An exposed strand edge flanked by loops poses a mixed chemical problem: a binder has to satisfy backbone hydrogen bonds, cover nonpolar side chains and accommodate nearby charges, all in competition with water. Here that surface belonged to bacterial 2-amino-4-hydroxy-6-hydroxymethyldihydropteridine pyrophosphokinase, an enzyme of folate synthesis.

Target sequence: MISSGSIPRSRVYIGLGGNLPSVYGDPRHTLQAAIHGLEEMGRLAACSSFYETAPVDLEAQPSFINAVAALDTTLPPELLLRMLLALEIRFGRDRAGTPPKGPRVLDLDLLLYGDLILSQEDLHVPHPQLARRRFVLAPLAEIAPELRHPVLDLTIAELLSALPDVGPNRRDAVRRL

Starting minibinder, 70 residues: MSRKNLLPAIKDGNLVVYEYDEENDEYYPIEERPLTDEEIEAVIRSYLEVAGRLSEVSREEFEELKRRFR

In silico complex, binder last:
Amino acid sequence: MISSGSIPRSRVYIGLGGNLPSVYGDPRHTLQAAIHGLEEMGRLAACSSFYETAPVDLEAQPSFINAVAALDTTLPPELLLRMLLALEIRFGRDRAGTPPKGPRVLDLDLLLYGDLILSQEDLHVPHPQLARRRFVLAPLAEIAPELRHPVLDLTIAELLSALPDVGPNRRDAVRRL
Amino acid sequence: MSRKNLLPAIKDGNLVVYEYDEENDEYYPIEERPLTDEEIEAVIRSYLEVAGRLSEVSREEFEELKRRFR
């Protein structure tokens, strides 16, 4: 009876970020390689521009490069998360000695899985920090401005607009590259 | 470890429980029921707590989220 009821194709959104180079090059090239790797997990439906978070002080921390990708996938959320973690490890395993809290070659975050709300020890969708992070909301709003957050019941565009002070000199400002 | 791997999720105000089918390497829905009012409140509160936003939401805003949760 339920054999035809496997998890249907779902639109999911993946946040990508990094501020260290990899064997693929600088962070932009690293993220491009990572986006290609996401095709193992589903069909790439859209990808945002790359965004840069400006340093909050002049003492030279590497800027993060961020993007959001949309996939159409039949992978269930737990398996998708495991594959995202495996992809991070492949990028990080090529970088011996990366500190646990230091700069990162690649972060992959599961932001949204269709309209599901799911909370397990290591798996949360919608991502708990999604609505606070301009470096997530800006690229996500580029590709899915009218998508509704299933808990907060606001569109991505509304969430981005609700962030405090979007002026050009804010410390949390992002720049489309 | 048990071969029963359940994944509870929430979709459109309903609890949906998925079970992992080892033979097909797939998750299938095995239960779907509406959430109670108490469960809706708990879901919203849990999300806001994990997100660190519970103190940022007024009582009026919280009640509105509960009302629109569907």

All structures and binding outcomes were computed, and none was measured. Each variant was made by swapping residues in the best design so far, called the template.

## Variant 1: P8R

Swapped into the starting design, P8R boosted predicted binding and was kept. On the binder's first strand, proline and arginine alike only grazed target L118 and Q120, but neighbouring binder A9 gained packing against target L116. Proline restricts the backbone and lacks an amide hydrogen, so replacing it may have let the strand settle against the target.

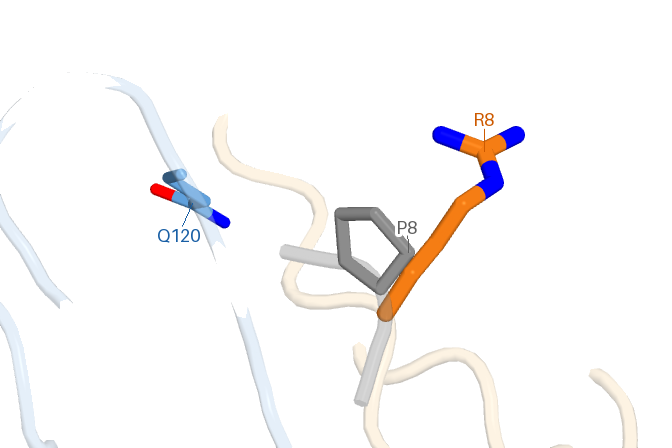
P8R near target Q120, with the old side chain in gray, the new one in orange and the target in blue. Dashes in these pictures mark polar contacts in a single prediction; some don't hold up in repeat predictions, and the text doesn't count them.

## Variant 2: I10V/R53M

There was reason to expect that I10V/R53M made binding stronger, and this became the template. On the first strand, valine preserved isoleucine's packing and backbone hydrogen bond with target I117. In a binder loop, R53 had lain against the similarly charged target R132, whereas methionine packed on target L152. Binder Y47 traded its contact with target L152 for a hydrogen bond to the backbone of target H127, and binder E26 left target S6. Relief of charge repulsion was a plausible cause, though neither swap was tested alone.

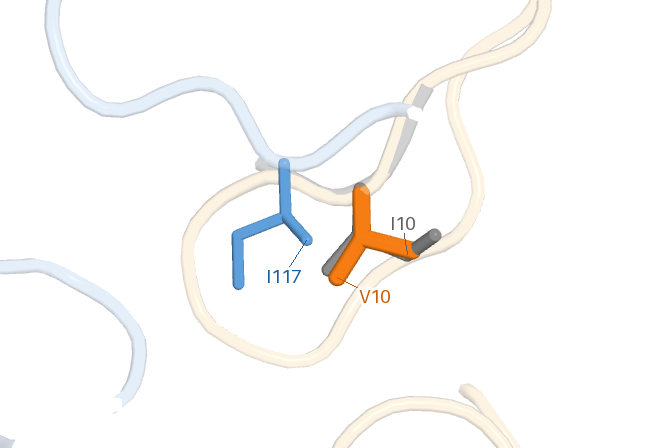
I10V beside target I117.

## Variant 3: R68K

With R68K, the modelled association seemed to hold, and the template stayed unchanged. Lysine on the second helix retained arginine's packing and salt bridge with target D153, suggesting that either cation served. A close approach to the positive target R148 disappeared, as did packing between binder A9 and target L118.

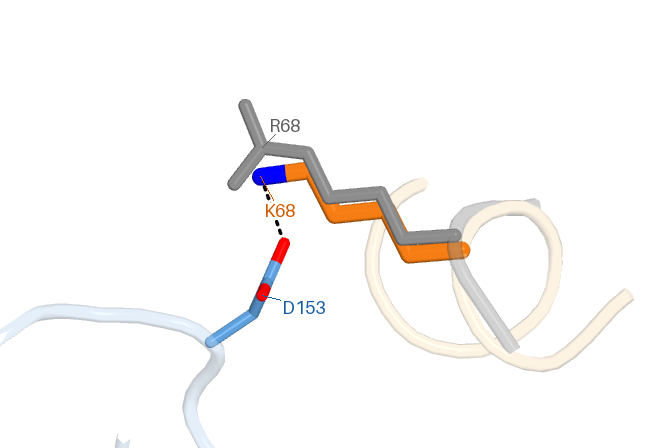
R68K beside target D153.

## Variant 4: Y47Q/M53D

Y47Q/M53D was predicted to be highly detrimental to binding and was dropped. From the first helix, Y47 had packed against target P126, P128, H149 and V151, hydrogen bonding to H149 and the H127 backbone. Glutamine touched only target I117 and V151. Aspartate at binder position 53 exchanged packing on target L152 for a salt bridge with target R132. The new charge pair apparently could not replace the lost contacts, although the cost could not be divided between the swaps.

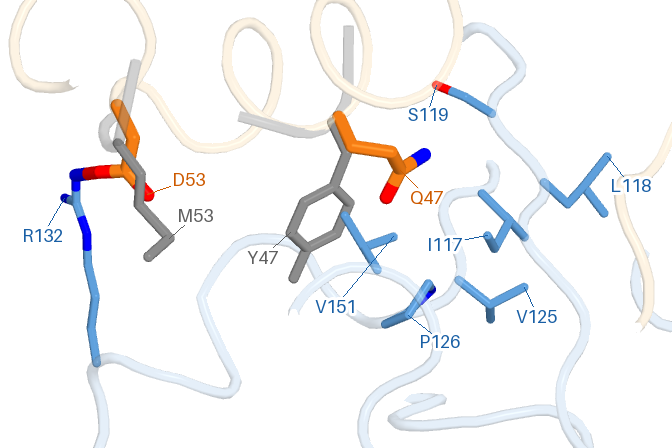
Y47Q/M53D among target residues including I117, P126, R132 and V151.

## Variant 5: D12R/E56Y

The D12R/E56Y variant was likely to bind about as well as the template and was not adopted. Both swaps lay in binder loops. R12 turned a like-charge encounter with target D115 into a salt bridge, while Y56 gave up glutamate's bridge to target R132 and found no steady partner. Binder G52 also lost its backbone hydrogen bond to that arginine. The gain and losses may have cancelled.

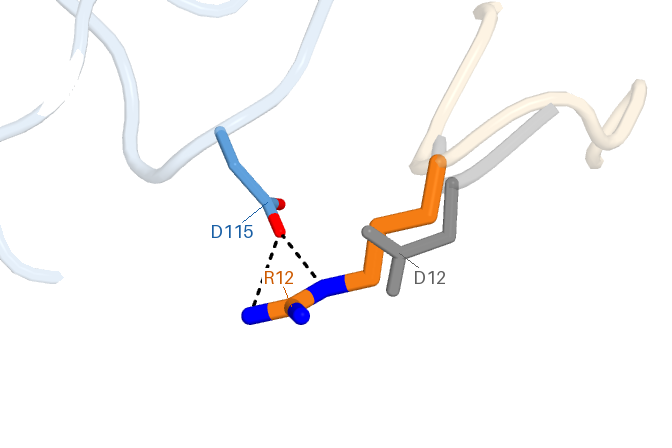
D12R beside target D115.

## Variant 6: L7M/A9V

In the L7M/A9V variant, computed binding was stronger than in the template, and both first-strand swaps were carried forward. Methionine kept leucine's contact with target P77 but lost target L118. Valine, like alanine, packed on target L116 and L118. These contacts did not explain the gain; valine's extra bulk and preference for strands might have helped, but its effect was not isolated.

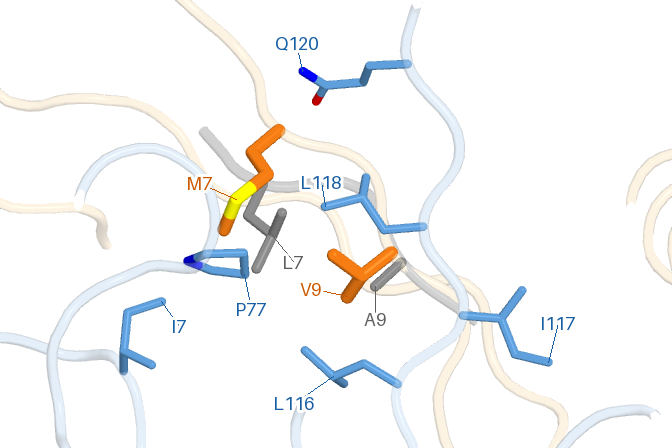
L7M/A9V with target residues including P77, L116 and L118.

## Variant 7: Y27W/E64R

Introduced into the template, Y27W/E64R did not appreciably alter predicted binding and was set aside. On the third strand, tryptophan covered target I7 and P76 as tyrosine had, but a backbone hydrogen bond to target S6 was lost. On the second helix, where E64 had no steady partner, arginine formed a salt bridge with target D153. That bridge may have added little because binder R68 already paired with the same aspartate.

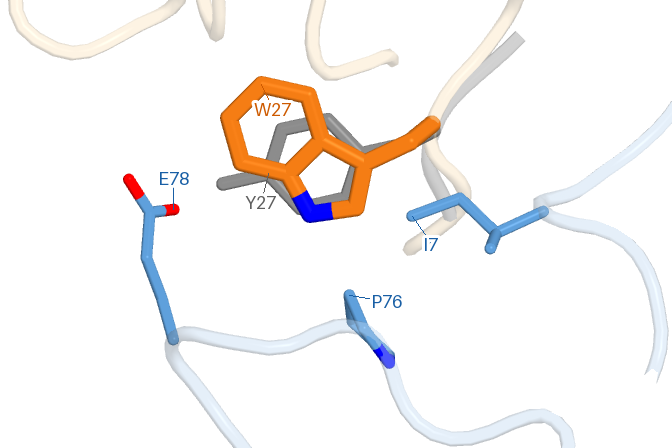
Y27W near target I7, P76 and E78.

## Variant 8: M53G

M53G was expected to weaken binding, so methionine stayed. Glycine lost the loop's packing on target L152 and merely brushed target R132. Binder Y47 picked up target L152 but lost target P126, P128 and the hydrogen bond to H127, while binder Y28 gained target G5. This lone swap suggested that methionine both covered a nonpolar patch and helped hold binder Y47 in place.

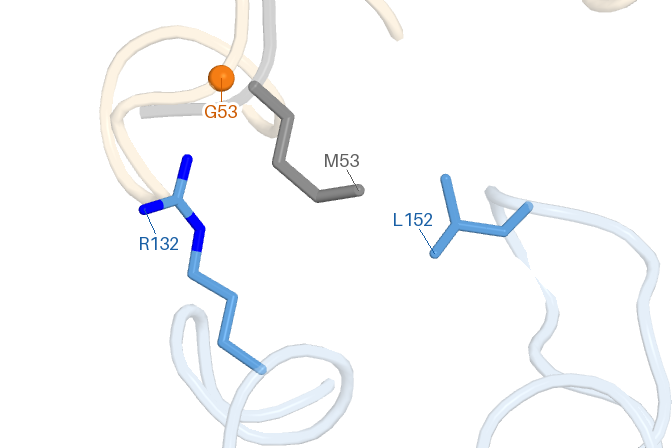
M53G with target R132 and L152.

## Variant 9: Y27W/P29L

With Y27W/P29L, the predicted association seemed unchanged, and neither third-strand swap was kept. W27 again packed on target I7 and P76 without the bond to S6. Binder P29 had scarcely reached target S6, whereas leucine made a backbone-to-backbone hydrogen bond with target G5. Binder M7 also gained target P76. One backbone bond to the target's N-terminal loop may simply have replaced another.

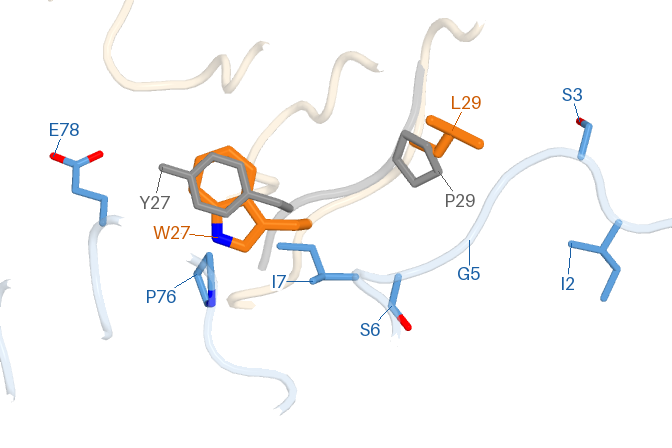
Y27W/P29L near target residues including G5, S6, I7 and P76.

## Variant 10: K11R/Y27W

K11R/Y27W was likely neutral for binding, and the template stood. On the first strand, arginine retained lysine's packing on target L116 but rested against target D115 without the salt bridge. W27 again kept its packing and lost the bond to target S6. Neither polar contact appeared decisive in this combination.

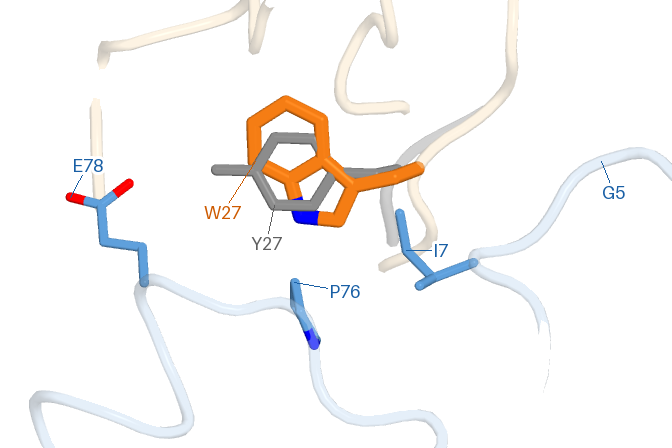
Y27W with target G5, I7, P76 and E78.

## Variant 11: V43R

The V43R variant was likely to bind far less avidly than the template and was discarded. Valine on the first helix had packed against target I117, which binder V10 and F69 also contacted. The arginine variant could not be placed reliably, so its contacts were unknown. A long, charged side chain presumably did not fit this nonpolar cluster.

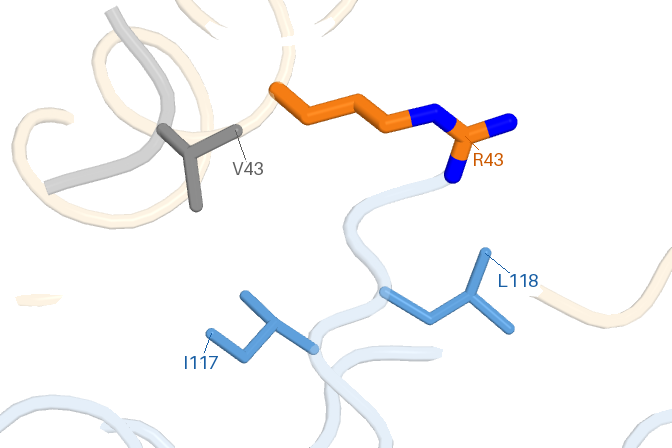
V43R near target I117 and L118.

## Variant 12: V50N

In the V50N variant, modelled binding was about as strong as in the template, which was retained. Asparagine on the first helix kept valine's contact with target P128 but lost target H124, while binder Y47 gained target L152. Tolerance of an amide suggested that this position was partly exposed to water.

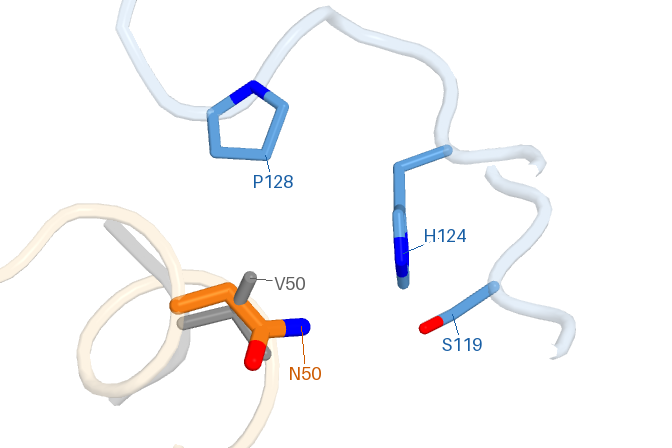
V50N with target S119, H124 and P128.

## Variant 13: G13K

Placed in the template, G13K left predicted binding about the same and was not carried forward. Neither glycine nor lysine in this binder loop made a lasting target contact, which probably accounted for the indifference.

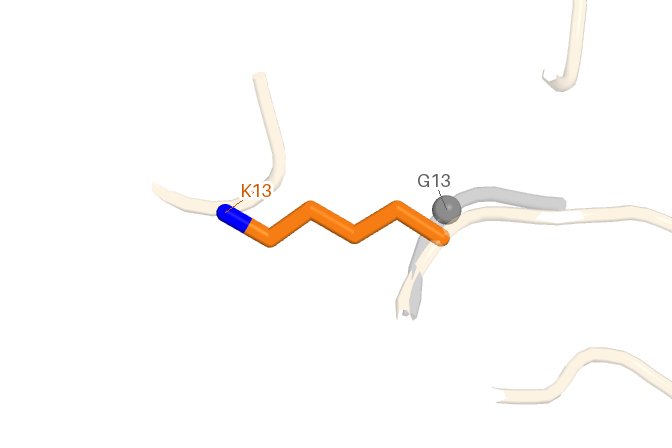
G13K, with no target residue close enough to be drawn.

## Variant 14: Y27W/V50N

There was reason to expect that Y27W/V50N made binding neither stronger nor weaker, and the template remained. Binder W27 kept target I7 and P76, and binder N50 kept target P128. Contacts with target S6 and H124 were lost, and binder Y47 again reached target L152. Combining these tolerated swaps revealed no hidden benefit.

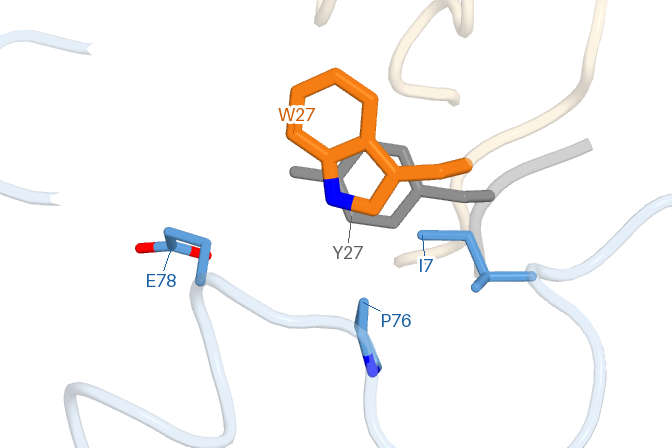
Y27W beside target I7, P76 and E78.

## Variant 15: V50N/E64R

With V50N/E64R, the computed association seemed to hold, and the pair was not adopted. N50 again touched target P128 without H124, and binder Y47 gained target L152. This time R64, like the glutamate it replaced, had no steady partner, suggesting that its earlier bridge to target D153 was easily broken.

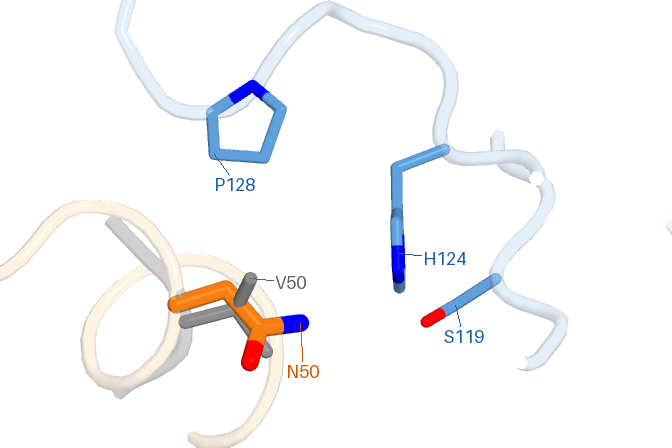
V50N near target S119, H124 and P128.

## The resulting design

The best design was variant 6, carrying L7M/P8R/A9V/I10V/R53M. It had a confidently modelled interface and was predicted to bind far better than the start.

Final sequence: MSRKNLMRVVKDGNLVVYEYDEENDEYYPIEERPLTDEEIEAVIRSYLEVAGMLSEVSREEFEELKRRFR

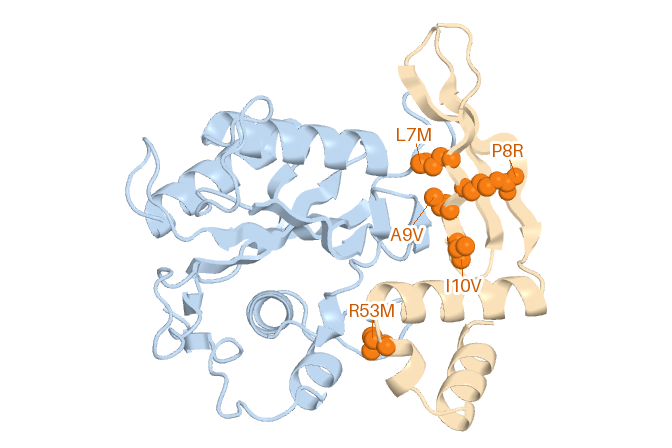
The final complex, with the target in pale blue, the binder in pale orange and side chains that differ from the start as orange spheres.

The predictions favored a first binder strand paired with target I117 through the backbone of position 10, with nonpolar residues at 7 and 9 facing target P77, L116 and L118, and arginine over proline at binder position 8. They also favored a compact nonpolar residue at binder 43 against target I117, tyrosine at binder 47 against target P126, P128 and H149, and methionine at binder 53 over target L152.

Either arginine or lysine at binder 68 suited target D153. Binder positions 13, 27 and 50 tolerated the swaps tried, and no variant with a new salt bridge improved predicted binding. The changes to avoid were arginine at binder 43, removal of the side chain at 53, and polar replacements at 47 and 53 together.